The starting design is a 77-residue minibinder that rests its second and third helices against an Htaa domain-containing protein from Actinomycetes. Every structure and outcome here is a model's prediction, not an experimental result.

Starting design: MKENFKVFKKIKKLAKRIKKHKDNPEAQKLLFIYALFKKEMKEFVENDVSEEDLELDLKEMKMFLKKQKEFLKEVEN

Target: MTFLLWPVKSSLLRYVSALPDGALSVEDGAEADPEAGVFAFPGDPEDPSGRRFRGDLRLRAHGGMLFVRVARPALETVDGGGLALTVLAPGEGETEERLVLAHLAERARTDGAVLYDARLSEPGAALFGGYYRPGEELDPLEVRQD

Predicted complex (target, then binder):
């Protein structure tokens, strides 16, 4: 089974944890690993490519003015041939659509694991409520096969 | 960076007590955040860090320590 291991942005998590109304939820099969300090998003069993993952991570603060969601992340090739991390986000009406959250660049590769640097995309910055600019460095993420 | 280490040491001490309640979902979240502060502290030792970043870290750790204390007060009595 494949896992996406990712803290998303450790500085944001530390910041939110310091706020009186800061809240974190981890659902849809994702788990927080308190020893490694990452969220583990398990591979979607219905996806043979191993590039789509289950999980729904939500981070809230400031009465909802800060709301970050990482839902059903997936690795996708975008126009121009680059690799991106996409997530579910609200679409028209009550539908959900995939949006590019971050652009990825391979940092390292071993047997069974790939580590990527992640930089917030322009649509991703909007999903982060405008608190970070496009190009902001996120924590590196790792795709690992067990 | 002396002050950051002093506060982190207190956070580490309370984390050991919080581990006794690891079946509680709130304890799991606190232990996860502790791991993030621990990771950051290792990076501060290994890298040049601005005074601004050190001061922000200290403020955040003091607030987190307060949350650890509130949790323990609730679950231990």
């Amino acid at each position: 089974m494949t896992f996406l291991l990712w803290p998303v942005k450790s500085s944001l998590l530390r910041y939110v944890s310091a706020l009186p109304d800061g809240a974190l939820s981890v659902e849809d099969g994702a788990e927080a690993d308190p020893e490694a300090g990452v969220f583990a998003f398990p591979g979607d069993p219905e996806d043979p490519s191993g590039r789509r993952f289950r999980g729904d991570l939500r981070l809230r603060a400031h009465g909802g003015m800060l709301f970050v969601r990482v839902a059903r992340p997936a690795l996708e090739t975008v126009d121009g041939g680059g690799l991106a991390l996409t997530v579910l986000a609200p679409g028209e009406g009550e539908t959900e659509e995939r949006l590019v959250l971050a652009h990825l660049a391979e940092r390292a590769r071993t047997d069974g694991a790939v580590l990527y640097d992640a930089r917030l995309s322009e649509p991703g910055a909007a999903l982060f409520g405008g608190y970070y600019r496009p190009g902001e460095e996120l924590d590196p993420l790792e795709v690992r096969q067990d | 960076m002396k002050e950051n280490f002093k506060v982190f040491k207190k956070i580490k001490k309370l984390a050991k007590r919080i581990k006794k309640h690891k079946d509680n979902p709130e304890a799991q979240k606190l232990l996860f955040i502790y791991a993030l502060f621990k990771k950051e502290m290792k990076e501060f030792v290994e890298n040049d860090v601005s005074e601004e970043d050190l001061e922000l870290d200290l403020k955040e750790m003091k607030m987190f320590l307060k949350k650890q204390k509130e949790f323990l007060k609730e679950v231990e009595n």

On the binder's second helix, Phe32 sits among the target's Leu13, Ala32, Pro34, Gly37, Val38 and Phe39. Binder residues Ile33, Leu36, Phe37 and Glu40 line a helical stretch of the target around Arg14, while Glu60 and Met63 of the third helix meet it near target Ala18. The binder's Lys29, Lys39 and Lys67 hydrogen-bond to the target's backbone. Each edit is made to the binder, starting from the best design so far, and is judged against that design.

## Lys67 to tyrosine

Does K67Y cost us anything in binding to the target? Yes, a great deal of predicted binding is lost. Lys67 hydrogen-bonds to the backbone of target Ser17 and Leu19, and with tyrosine there the binder cannot be placed reliably. A rigid ring probably cannot stand in for a flexible amine reaching toward backbone carbonyls. Lysine stays.

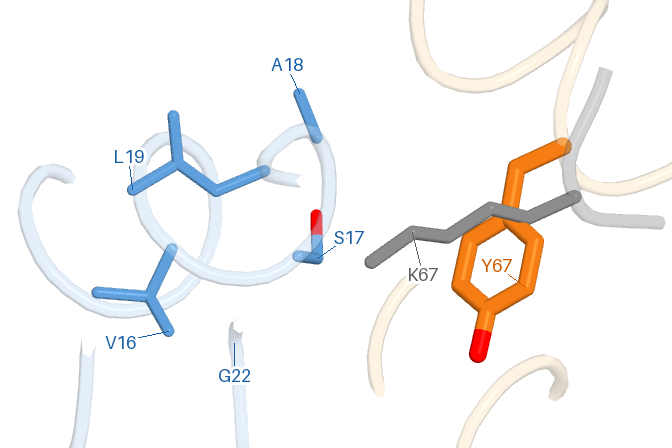
K67Y near target Ser17 and Leu19, with the old side chain gray, the new one orange and target residues blue. Here and below, any dashes link polar atoms that lie close in one sampled model; a bond that most other predictions lack is treated as absent in the text.

## Lys29 to isoleucine

If we make K29I, do we lose affinity? No, predicted affinity is about the same. Lys29 hydrogen-bonds to the backbone of target Leu24, in a strand, whereas isoleucine leans against that residue. Nonpolar contact seems to compensate for the missing bond, but without a gain the edit is not kept.

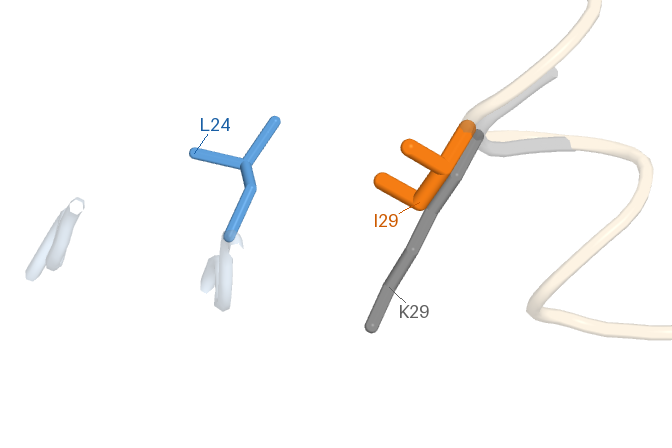
K29I beside target Leu24.

## Lys67 to leucine

Is binding gained or reduced with K67L? Sharply reduced, in the prediction. Leucine's side chain cannot make lysine's bonds to target Ser17 and Leu19, and the binder's position becomes uncertain. With both an aromatic and an aliphatic replacement faring badly, the long reach and charged tip are likely what matter, and Lys67 remains.

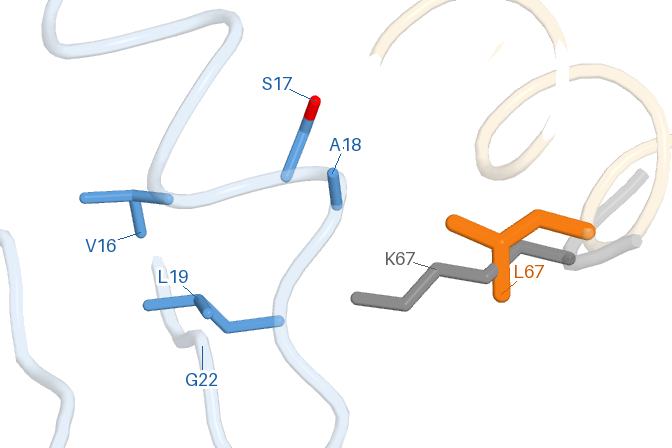
K67L with target Ser17, Ala18 and Leu19.

## Glu60 to aspartate

Is this binder improved by E60D? It appears not; predicted binding worsens. Glu60 lies against target Tyr15 and Ala18, while the aspartate design has no dependable placement. Aspartate keeps the charge but is one methylene shorter, which suggests that reach matters here. The edit is dropped.

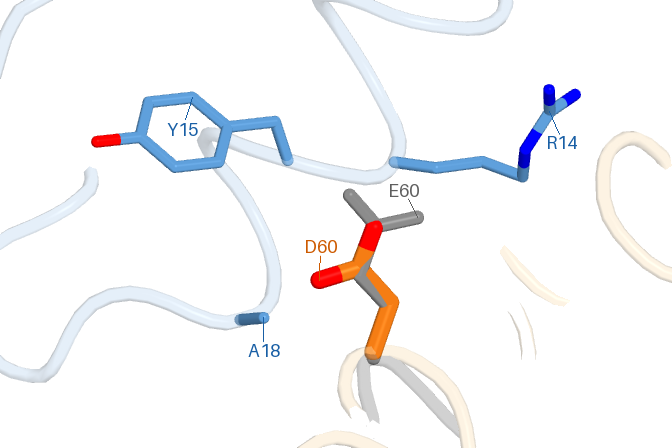
E60D facing target Arg14, Tyr15 and Ala18.

## Glu40 to glycine

Does the binder bind the target better with E40G? No, it is predicted to bind about the same. Glu40 forms a salt bridge with target Arg14, which glycine only grazes. Binder Leu36 gains a backbone hydrogen bond to that arginine, while binder Lys29 loses its bond to target Leu24, and binder Ile33 and Lys67 lose packing against target Leu13 and Ser17 respectively. The salt bridge seems dispensable, but the edit is not adopted.

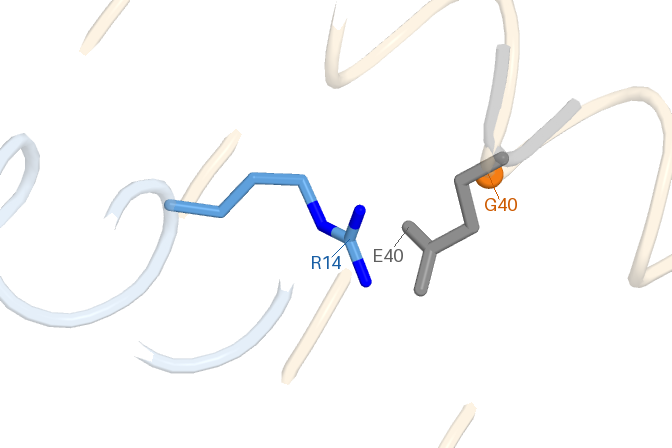
E40G next to target Arg14.

## Lys39 to tyrosine

Does K39Y cost us anything in binding? Yes, modelled binding falls steeply. Lys39 hydrogen-bonds to the backbone of target Ala36 and Gly37, and no trustworthy arrangement emerges with tyrosine. The ring may be unable to reproduce those polar contacts, so lysine is retained.

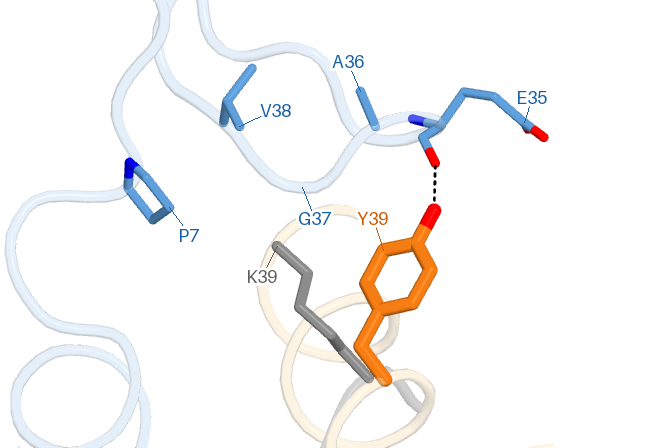
K39Y near target Pro7, Ala36 and Gly37.

## Lys39 to leucine

If we make K39L, do we lose affinity? Yes, computed affinity falls. Leucine has no side-chain donor for the backbone of target Ala36 and Gly37, and where the binder sits is again unclear. Both replacements point to a preference for a flexible, polar side chain. The starting design remains the best design so far.

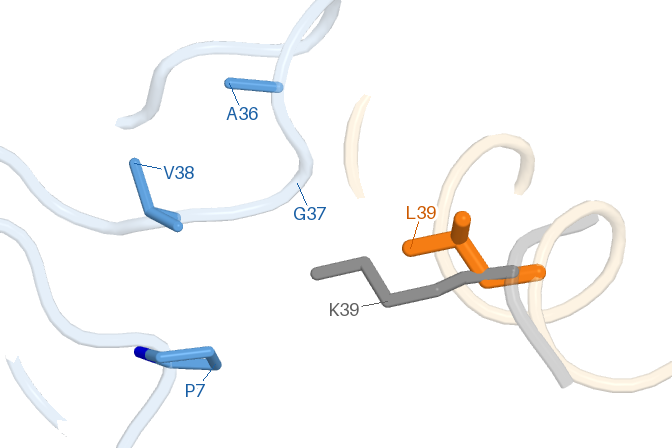
K39L alongside target Ala36, Gly37 and Val38.

## Gln28 to arginine and Phe37 to tyrosine

Is binding gained or reduced with Q28R and F37Y together? Gained, according to the prediction. On the second helix, Arg28 brushes target Pro34 as glutamine does, and Tyr37 rests on target Arg14 as phenylalanine does. These unchanged contacts do not explain the gain, and neither edit can be credited alone. Both carry forward in the new best design so far.

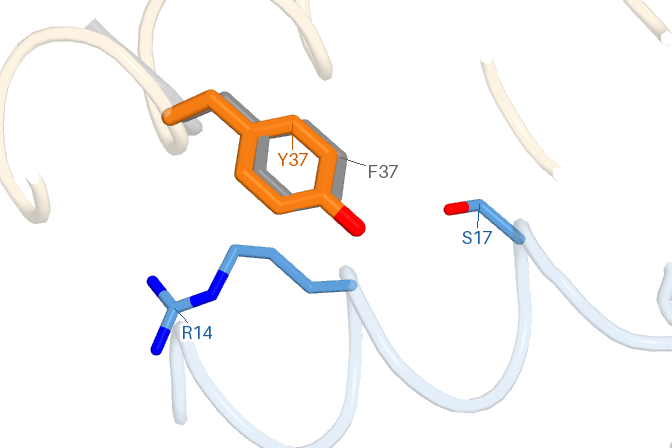
F37Y with target Arg14 and Ser17.

## Leu36 to phenylalanine

Is this binder improved by L36F? It appears not; predicted binding is far worse. Leu36 nestles among target Ser10, Leu13, Arg14 and Gly37, and the phenylalanine design finds no convincing fit. Both side chains are hydrophobic, so the likely trouble is a ring too large for the space. Leucine stays.

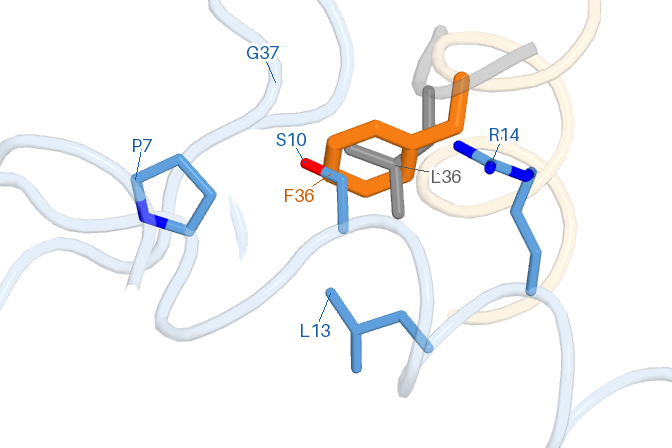
L36F among target Ser10, Leu13, Arg14 and Gly37.

## Lys39 to tryptophan and Glu60 to tyrosine

Does the binder bind the target better with K39W and E60Y? No, it is expected to bind much worse. In the best design so far, Lys39 only skims target Pro7, Ala36 and Gly37, and Glu60 lies against target Tyr15 and Ala18. With two new rings, the binder's placement is unreliable. Earlier designs cast suspicion on position 39, but the effects cannot be separated, and both edits are discarded.

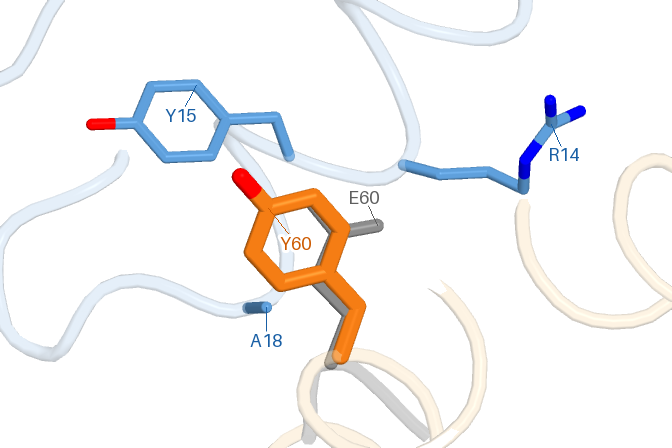
E60Y beside target Arg14, Tyr15 and Ala18.

## Lys22 to leucine

Does K22L cost us anything in binding to the target? No cost; predicted binding holds about level. Lys22, in a binder loop, makes only glancing contact with target Glu35, and leucine makes no lasting contact at all. The position seems too peripheral to matter much, and the edit is left behind.

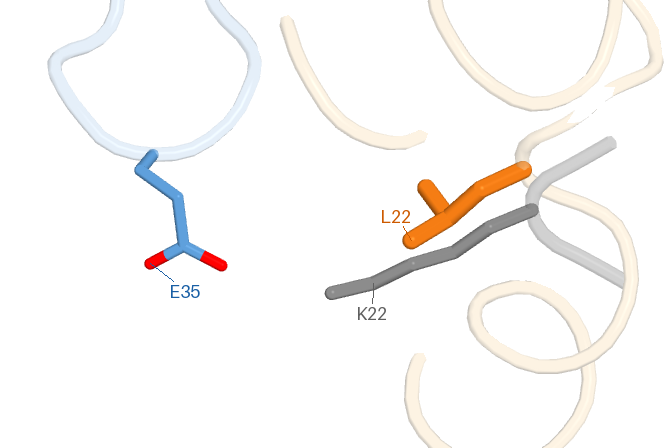
K22L near target Glu35.

## Glu60 to threonine

If we make E60T, do we lose affinity? Yes, predicted affinity falls. Where glutamate presses against target Tyr15 and Ala18, threonine scarcely reaches them or the neighbouring Arg14. As with aspartate, the side chain is probably too short to cover this patch. The edit is not kept.

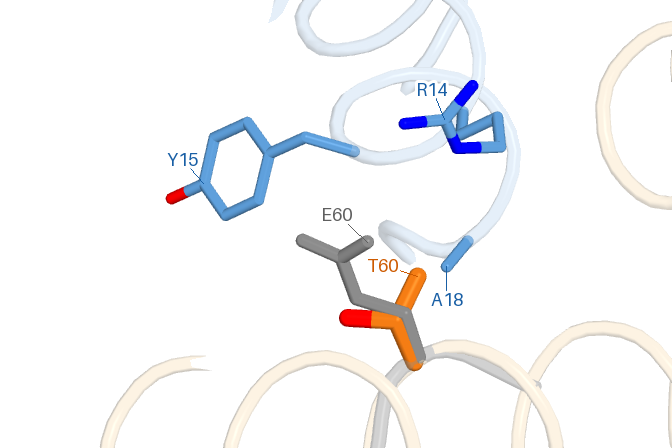
E60T opposite target Arg14, Tyr15 and Ala18.

## Lys67 to tyrosine, revisited

Is binding gained or reduced with K67Y, now that the binder carries Arg28 and Tyr37? Greatly reduced, the model again predicts. Lys67 still bonds to the backbone of target Ser17 and Leu19, and tyrosine once more leaves the complex poorly defined. The second-helix edits apparently do not relieve the need for this lysine, which stays.

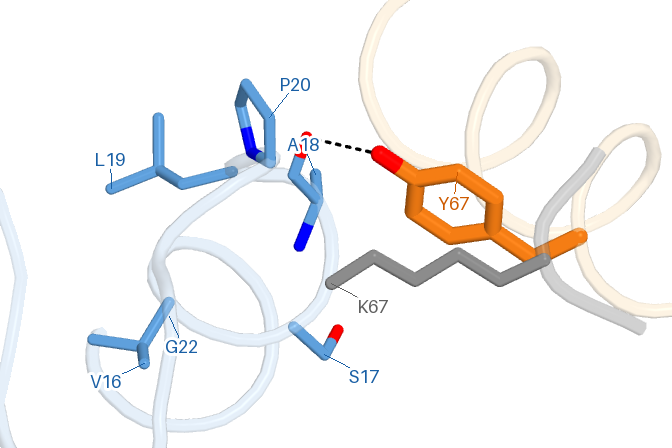
K67Y with target Ser17, Leu19 and Pro20.

## Glu60 to leucine

Is this binder improved by E60L? It appears so; predicted binding strengthens. Leucine lies against target Tyr15 and Ala18, just as glutamate does. An aromatic ring and a methyl group plausibly favor a hydrocarbon neighbour over a charged one, and leucine offers more nonpolar surface than aspartate or threonine. Leu60 joins Arg28 and Tyr37 in the best design so far.

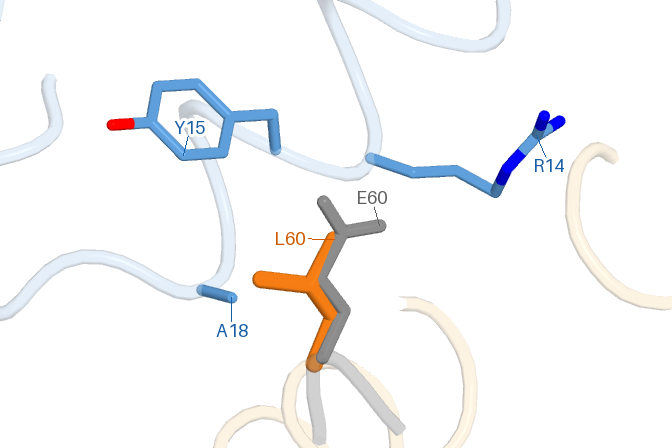
E60L facing target Arg14, Tyr15 and Ala18.

## Phe32 to lysine and Lys67 to valine

Does the binder bind the target better with F32K and K67V? No, modelled binding is far worse. F32K brings a charge to the largely nonpolar patch around target Pro34 and Phe39, and K67V removes the amine that bonds to target Ser17 and Leu19. The binder can no longer be positioned with any certainty. Either edit could be responsible, and neither is kept.

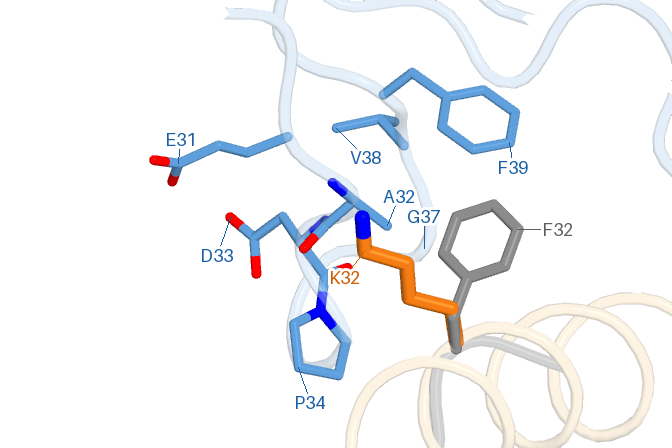
F32K, laid onto the earlier design's pose, near target Ala32, Pro34 and Phe39.

## Phe32 to valine

Does F32V cost us anything in binding to the target? No, it gains predicted binding. Valine keeps phenylalanine's contacts with target Ala32, Pro34, Gly37 and Phe39, gives up Leu13 and Val38, and adds Asp33. Binder Arg28 now settles against target Pro34, and binder Lys29 against target Leu24 and Val26.

In exchange, target Gly37 loses its packing with binder Leu36 and its hydrogen bond from binder Lys39, and binder Lys67 no longer presses on target Ser17. The smaller hydrophobic side chain may let this part of the second helix sit closer to the target's strands. The edit is kept.

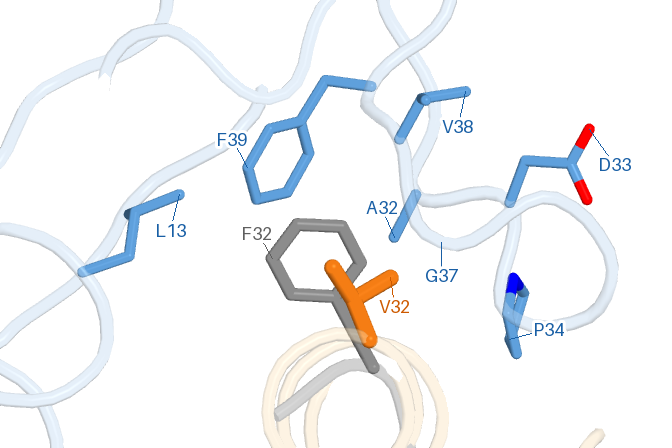
F32V among target Ala32, Asp33, Pro34, Gly37 and Phe39.

## The resulting design

The best design overall carries Q28R, F32V, F37Y and E60L. It is predicted to bind far better than the starting design, with a confidently modelled interface.

Final design: MKENFKVFKKIKKLAKRIKKHKDNPEARKLLVIYALYKKEMKEFVENDVSEEDLELDLKLMKMFLKKQKEFLKEVEN

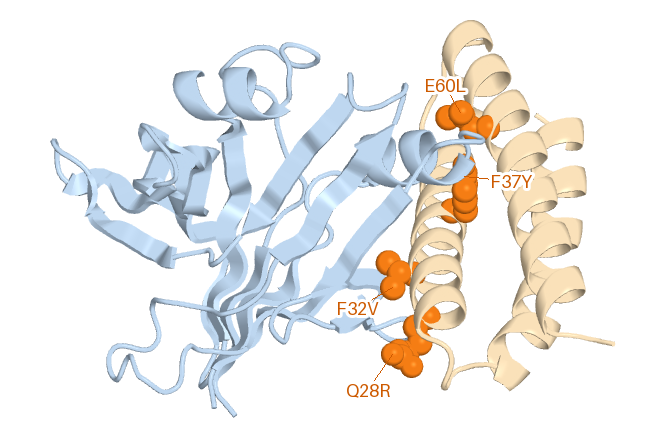
The whole final complex, with the target pale blue, the binder pale orange and side chains that differ from the start as orange spheres.

What does this target want from a binder? The predictions favor a nonpolar centre with carefully sized side chains: valine at binder position 32 against target Pro34 and Phe39, leucine at 36 against target Leu13 and Arg14, and leucine at 60 over target Tyr15 and Ala18. Binder Leu31, Ile33 and Met63 add packing, though no edit tests them.

Around that centre, the predictions favor lysine at binder position 67, bonding to the backbone of target Ser17 and Leu19. Lysine is also preferred at 39, although its contacts vary between designs. Binder Arg28 and Tyr37 help as a pair, while positions 22, 29 and 40 each tolerate the one replacement tried.

The edits to avoid, on these predictions, are tyrosine or leucine in place of the binder's Lys39 or Lys67, a bulky ring at 36, and short polar side chains at 60.